Q: The target is a VOC family protein from Actinomycetota, and the binder is a nanobody, numbered sequentially.

Target: MELRIVRHTTRFDAACRFYGDVLGWPVTREWPAGDGQGRGRIFGYGDTARVELIEHTRQAEVSGLFLSVEHPDVATLHDTFAAAGVPILRGLADQPWGHRNLAVHDPTGLEVVFFQPL

Starting binder: QVQLVETGGGLVQAGGSLRLSCAASGNISGIISMGWFRQAPGKQRELVAAIVDDDTTRYADSVKGRFTISRDNTKGSVYLQMNSLKPEDTAVYYCAALVSSKAFLSKLYWGRGTQVTVSS

This is the structural model for those sequences.
């Protein structure tokens, strides 16, 4: 069983580089453009969570919504984003609810918060 | 496995220049970016400069206009030209390489570091 977050984007290659190369998430499915539809790619996080990117000619803004993603080593992820040229939206912080976290925007403008339970 | 070896550190007077080199070896086919970090005594490690696989570069604000990152076309070597050096640039400089593993998480590899000391 899967839960998919689906994002239409004008920044398909950059977004695929973020999830696939920078984060290292495996591709679970992909398809070429055809029949008036843009190309697509699905990245897996664990057994059931998926981020699905679909290339589109326009990209809506997103507000009031972000991804919250567990990561085993948020401090190393901070340096990973720095080395990959991904701007940090909010830097490393140890939160009062017991998480270390940071935030970035993905290339589609979606906020992604990475957290590590302490 | 990726190994990174830094060279070119040393002692230099303020206003001087140094060129750092980093050579990657081992399984380098998955390198998607390389860069330089530095750590001064009692401070956290910070990005100095990075170059990604599309040749996009990024610099810390404190080094913009003074430092230049470059690489050869093999993705296995990266260089940092450091001009107009200041005593606050004194740190251990680490080469880093980001490797896409295709498994689940990317990996960030580090060199041993090279000391840069800028005397006033």
């Amino acid at each position: 069983m899967e839960l998919r977050i689906v994002r239409h984007t004008t920044r398909f290659d950059a977004a695929c580089r973020f999830y696939g190369d920078v984060l290292g998430w495996p591709v679970t499915r992909e398809w070429p453009a055809g029949d008036g539809q843009g190309r697509g790619r699905i990245f897996g996080y664990g057994d059931t969570a998926r981020v699905e990117l679909i290339e589109h000619t326009r990209q809506a803004e997103v507000s009031g919504l972000f991804l919250s993603v567990e990561h085993p080593d948020v401090a190393t992820l901070h340096d990973t984003f720095a080395a990959a040229g991904v701007p940090i939206l909010r830097g490393l912080a140890d939160q009062p609810w017991g998480h270390r976290n940071l935030a970035v925007h993905d290339p589609t403008g979606l906020e992604v918060v990475f957290f590590q339970p302490l | 496995q990726v190994q990174l070896v830094e060279t070119g550190g040393g002692l230099v007077q303020a206003g001087g220049s140094l060129r750092l080199s980093c050579a990657a070896s081992g399984n380098i086919s998955g390198i998607i970016s390389m860069g330089w970090f530095r750590q001064a005594p009692g401070k956290q490690r910070e990005l100095v400069a990075a170059i990604v696989d599309d040749d996009t570069t990024r610099y810390a604000d404190s080094v913009k206009g003074r430092f230049t990152i470059s690489r050869d076309n093999t993705k296995g070597s990266v260089y940092l030209q450091m001009n107009s050096l200041k005593p606050e640039d004194t740190a251990v400089y680490y080469c880093a390489a980001l490797v896409s593993s295709k498994a689940f998480l990317s990996k960030l590899y580090w060199g041993r570091g090279t000391q840069v000391t800028v005397s006033s």

All structures and outcomes here are a model's predictions, with nothing measured in a lab.

What does L108H do?

A: It makes the nanobody far less likely to bind, by the model. Leu108 in CDR3 rests against the target's Asp79, and with histidine there is no reliable placement of the binder. A rigid, polar ring may fit poorly where leucine sits. The starting design remains the current lead.

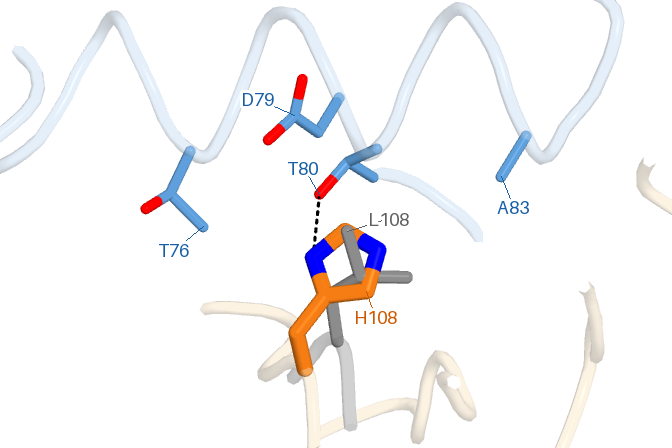
L108H near target Asp79 and Thr80, with the old side chain gray, the new one orange and target residues blue. These views use one predicted model apiece and draw its polar contacts as dashes; the text follows the consensus of the predictions, so the two can differ.

Q: What about S33Y/R58H/L98S?

A: Binding again becomes far less likely, with no trustworthy predicted pose, so the candidate is dropped. In the current lead, Ser33 in CDR1 and Arg58 in CDR2 hydrogen-bond to the backbone of target Ala83 and Gly85 respectively, while Leu98 in CDR3 lies against target Thr80 and Ala84. Any of the three substitutions could be responsible.

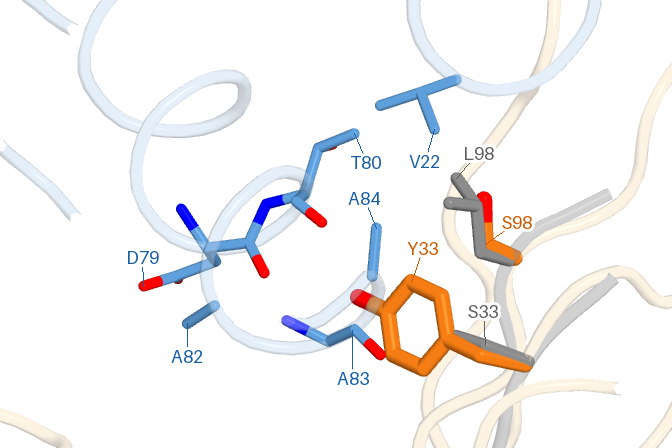
S33Y and L98S, overlaid on the earlier pose, near target Thr80, Ala83 and Ala84.

Q: How does S106A fare?

A: By the model, it is far more likely to bind, and it becomes the current lead. Ser106 in CDR3 hydrogen-bonds to the backbone of target Val22 and Leu23. Alanine instead packs against Val22 and pairs with it backbone to backbone.

The binder's Leu105 also gains contact with target Leu23, its Ser100 bonds to the backbone of target Asp21, and its Asp54 replaces Asp53 in a salt bridge with target Arg17. Its Val52 and Leu98 lose contact with target Ala84 and Thr80 respectively. Removing the hydroxyl may let the loop settle against a nonpolar patch.

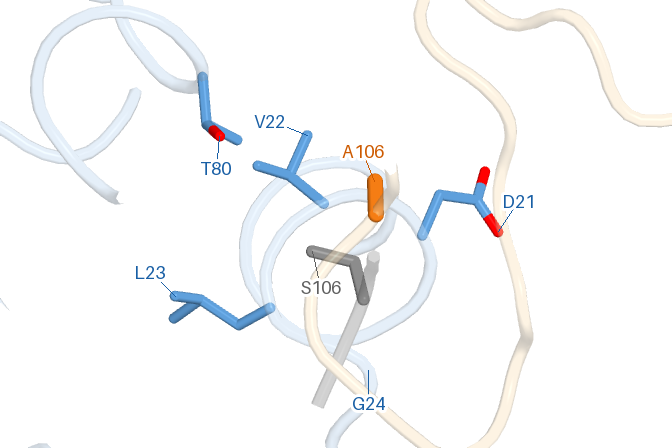
S106A beside target Val22 and Leu23.

Q: And R58N/F104K?

A: The model rates this candidate more likely to bind, and it takes over as the current lead. Arg58 lies against target Gly85 and Pro87; the shorter asparagine keeps Gly85 and hydrogen-bonds to the backbone of target Ala82. Position 104 in CDR3 only grazes target Val22, Leu23 and Gly24 with either side chain. The binder's Ser100 loses its hydrogen bond, and its Leu108 loses contact with target Ala83. The new bond could explain the gain, but neither substitution appears alone.

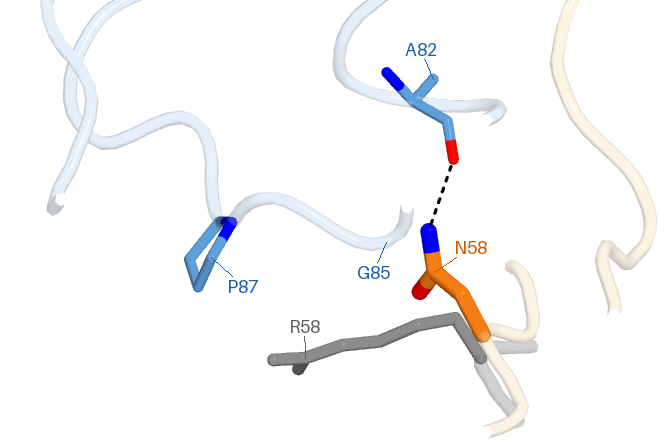
R58N near target Ala82, Gly85 and Pro87.

Q: What happens with I32L/S101R/A103N?

A: Predicted binding becomes more likely, making this the current lead. Leu32 in CDR1 covers target Asp21 and Val22, as isoleucine does. In CDR3, Ser101 skims target Gly24, whereas arginine finds no lasting partner. Asn103 lies against target Pro26, and the backbone hydrogen bond to Gly24 passes from the binder's Ala103 to its Lys104. Ser100 stops packing against target Asp21. The loop may sit better this way, though no single substitution can take the credit.

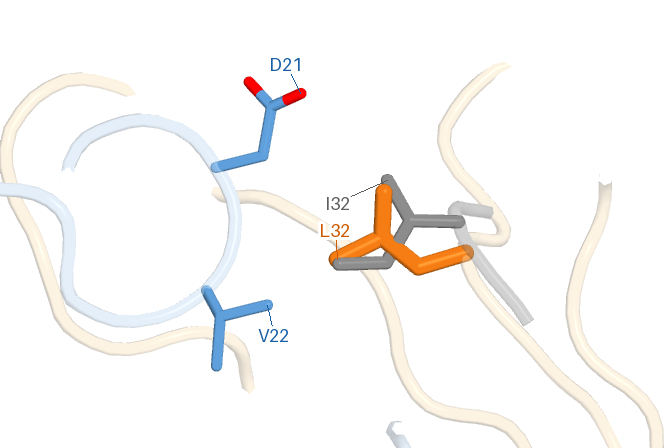
I32L beside target Asp21 and Val22.

Q: What does S100A/K107R change?

A: It is about as likely to bind, by the model, so the current lead stays. Both positions are in CDR3: 100 only brushes target Asp21 before and after, and 107 has no stable contact either way. Conservative substitutions at the margin seem to matter little.

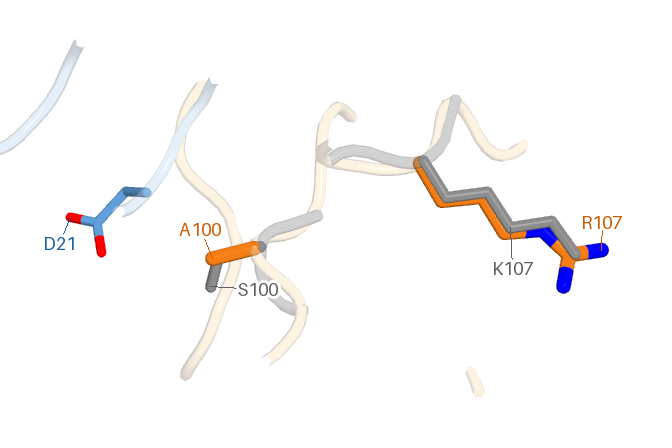
S100A and K107R, shown with target Asp21.

Q: How about N58Y/N103Q/L105N?

A: The model finds it less likely to bind, and it is set aside. Tyr58 keeps contact with target Gly85 but lacks the hydrogen bond to Ala82. Gln103 leaves target Pro26 and takes over the Gly24 backbone bond from the binder's Lys104.

Leu105 nestles among target Leu23, Leu77 and Thr80. Asparagine keeps both leucine contacts and adds a backbone bond to Leu23, while Thr80 now meets the binder's Leu108. A polar amide among leucines is plausibly costly, but the other substitutions may contribute.

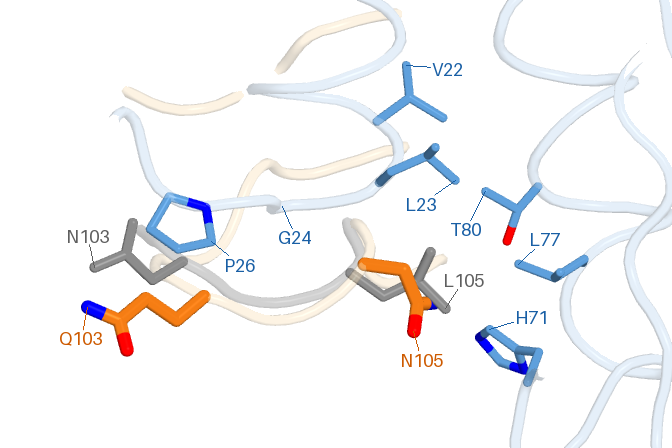
L105N and N103Q near target Leu23, Gly24, Pro26 and Leu77.

Q: And L32F?

A: The predicted chance of binding is essentially unchanged, and the current lead is kept. Phenylalanine retains leucine's contacts with target Asp21 and Val22 and also reaches Arg17 and Ala84. The binder's Ser100 regains its hydrogen bond and packing with Asp21. There appears to be room for a ring, but extra contacts need not bring a benefit.

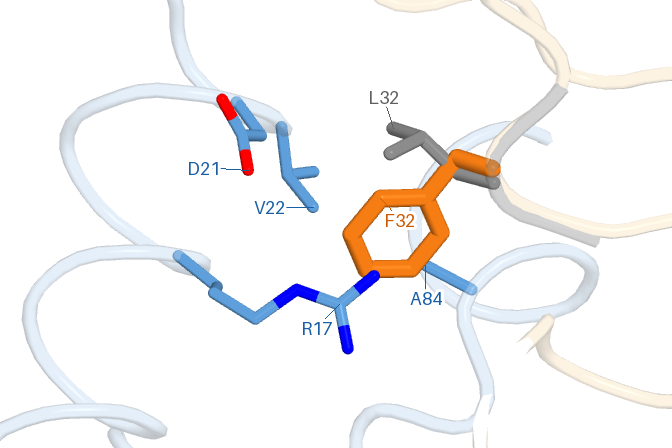
L32F among target Arg17, Asp21, Val22 and Ala84.

Q: What comes of I28T/V52T/D55G?

A: The model sees binding as about equally likely, so these are not carried forward. Positions 28 in CDR1 and 55 in CDR2 have no persistent target contact before or after. Val52 in CDR2 lightly touches target Ala83, Ala84 and Gly85, and threonine only Ala84. The binder's Asn58 loses target Gly85 while its Ser100 gains Asp21. These peripheral positions seem tolerant.

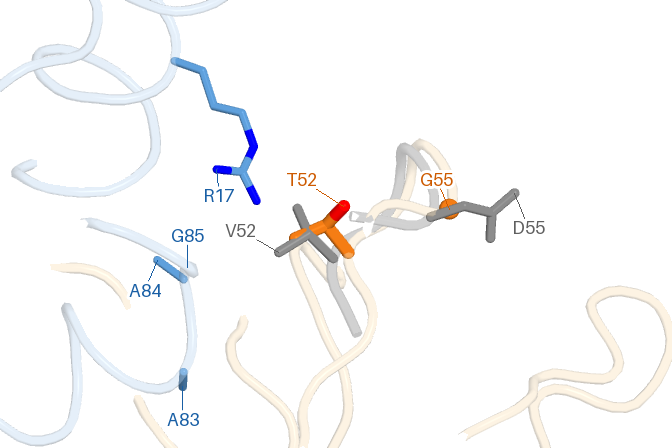
V52T and D55G, shown with target Arg17, Ala84 and Gly85.

Q: What about S33D/D54E?

A: This pair is far less likely to bind, by the model, and is dropped. Asp33 forms a salt bridge with target Arg17 and touches Ala83, but loses serine's hydrogen bond to that backbone. Lengthening Asp54 in CDR2 to glutamate removes its own bridge to Arg17, and the binder's framework Phe37 loses target Asp79. A relocated salt bridge apparently cannot make up for these losses.

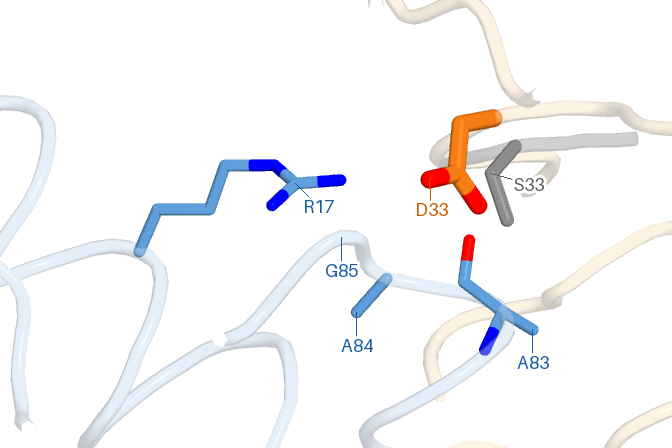
S33D near target Arg17 and Ala83.

Q: And S33K by itself?

A: The model makes binding far less likely, leaving the current lead in place. Lys33 still hydrogen-bonds to the backbone of target Ala83. However, the binder's Leu32 loses target Val22 and its Phe37 loses Asp79 and Ala83, although CDR3 gains contacts with target Asp21, Gly24 and Thr76. Tyrosine, aspartate and lysine are all larger than serine, so space may be tight at 33, though only lysine appears alone.

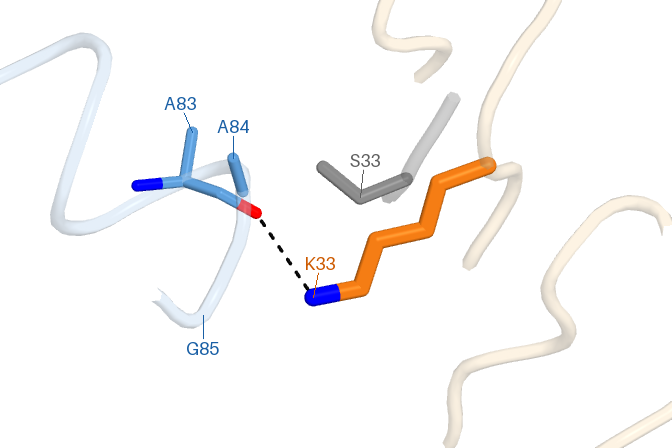
S33K beside target Ala83, Ala84 and Gly85.

Q: How does L98I do?

A: It is far less likely to bind, by the model, and is not kept. In the current lead, Leu98 spans target Thr80, Ala83 and Ala84. Isoleucine misses Ala83, and the binder's Asn58 loses both its Ala82 bond and its Gly85 contact. Since the two side chains are equally large and both nonpolar, shape probably matters: branching nearer the backbone may alter how the binder sits on this helix.

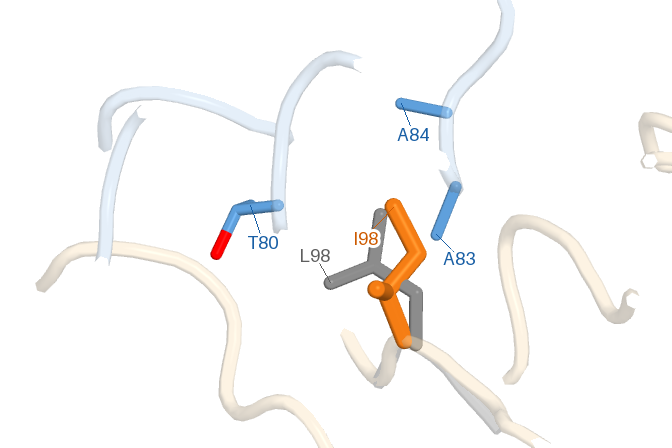
L98I against target Thr80, Ala83 and Ala84.

Q: What does S100G/A106V/L108R do?

A: Binding is far less likely, and the model cannot place the candidate with confidence, so it is discarded. Ser100 has only a glancing contact with target Asp21, but Ala106 sits against Val22 and Leu108 against Asp79. Valine might crowd the loop and glycine might loosen it. Arginine's charge, though opposite to that of Asp79, does not rescue the combination.

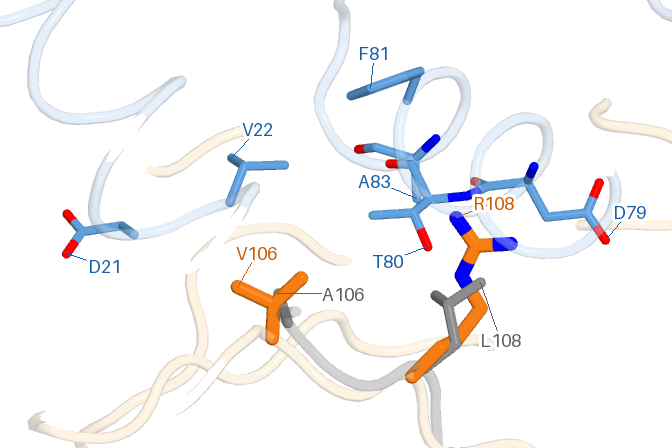
L108R and A106V, overlaid on the earlier pose, near target Val22 and Asp79.

Q: And L108N?

A: The model judges it less likely to bind, so Leu108 stays. Leucine's packing on target Asp79 gives way to faint contacts with Asp79, Thr80 and Ala83, although the binder's Ser100 gains Asp21. As with histidine, a polar side chain seems a poor replacement for leucine's nonpolar bulk.

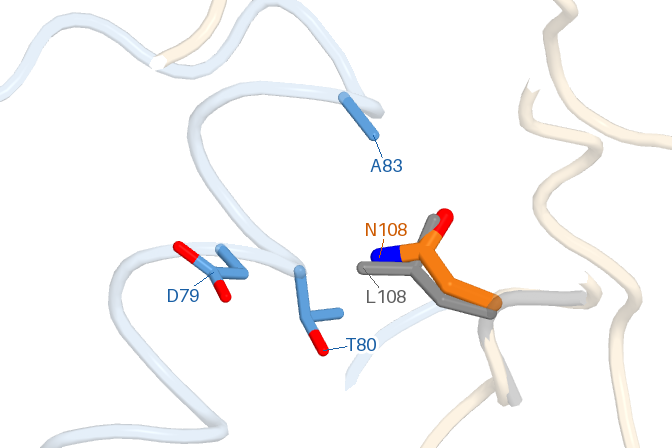
L108N near target Asp79, Thr80 and Ala83.

Q: What about S100D/L108G?

A: By the model, binding is far less likely, with no dependable pose, and the current lead holds. Glycine removes the side chain that meets target Asp79, while aspartate puts a negative charge near target Asp21. Lost packing, repulsion or both could be at work.

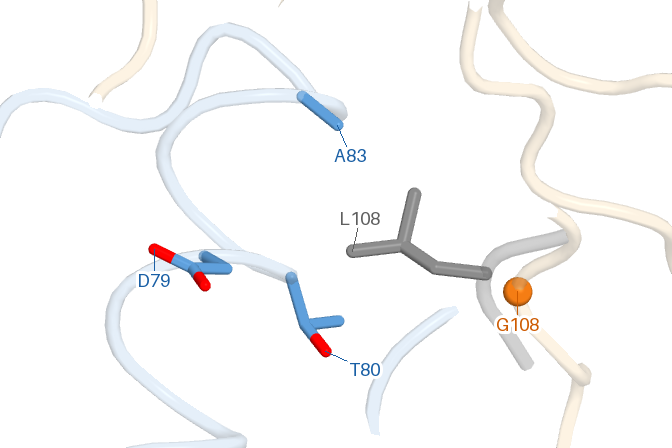
L108G, overlaid on the earlier pose, near target Asp79, Thr80 and Ala83.

Q: How does L32D/L105G fare?

A: The model calls it far less likely to bind, and it is not adopted. Asp32 loses leucine's contacts with target Asp21 and Val22, perhaps repelled by Asp21. Gly105 only skirts target Asp21 through Gly24, giving up leucine's packing on Leu23, Leu77 and Thr80. CDR3 also loses its Pro26 and Val22 packing and its Gly24 bond, while gaining a backbone bond to Asp21 and a Thr80 contact through Leu108. Removing two nonpolar anchors probably explains the drop, though their shares are unknown.

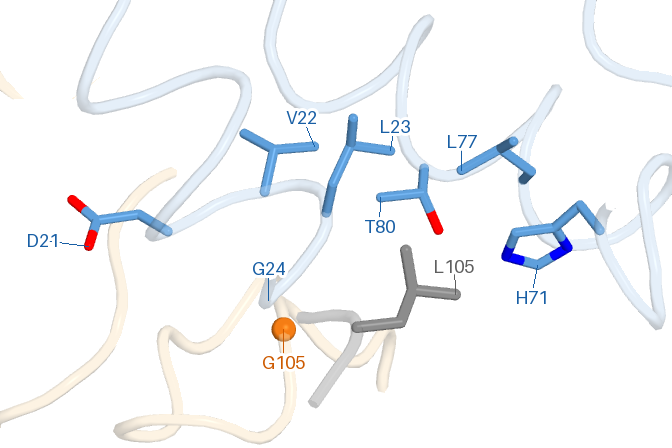
L105G near target Leu23, Leu77 and Thr80.

Q: Which design is best overall?

A: The one carrying I32L/R58N/S101R/A103N/F104K/S106A. By the model, it is far more likely to bind than the starting design, and its interface is confidently predicted.

Final binder: QVQLVETGGGLVQAGGSLRLSCAASGNISGILSMGWFRQAPGKQRELVAAIVDDDTTNYADSVKGRFTISRDNTKGSVYLQMNSLKPEDTAVYYCAALVSRKNKLAKLYWGRGTQVTVSS

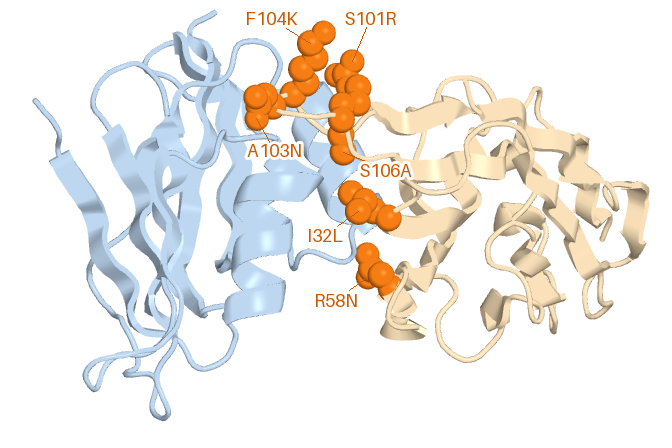
The final complex, with the target pale blue, the binder pale orange and side chains that differ from the start as orange spheres.

Q: What does this target want from a binder?

A: The predictions favor well-fitted nonpolar side chains against two target stretches, Asp21 to Pro26 and Leu77 to Gly85. The clearest choices on the binder are alanine at 106 against Val22, leucine at 98 across Thr80, Ala83 and Ala84, and leucine at 108 against Asp79. Leucine at 105 and leucine or phenylalanine at 32 also appear suitable, and framework Phe37, Leu47 and CDR2 Ala50 add packing.

Compact polar residues supply the hydrogen bonds and salt bridge: Ser33 to the target's Ala83 backbone, Asn58 to its Ala82 backbone and Asp54 to its Arg17. The CDR3 backbone pairs with target Val22 and Gly24.

The predictions argue against enlarging 33, using isoleucine at 98 or making 108 polar. With less certainty, since these come only in combinations, they disfavor acids near target Asp21, glycine at 105 or 108, and asparagine at 105.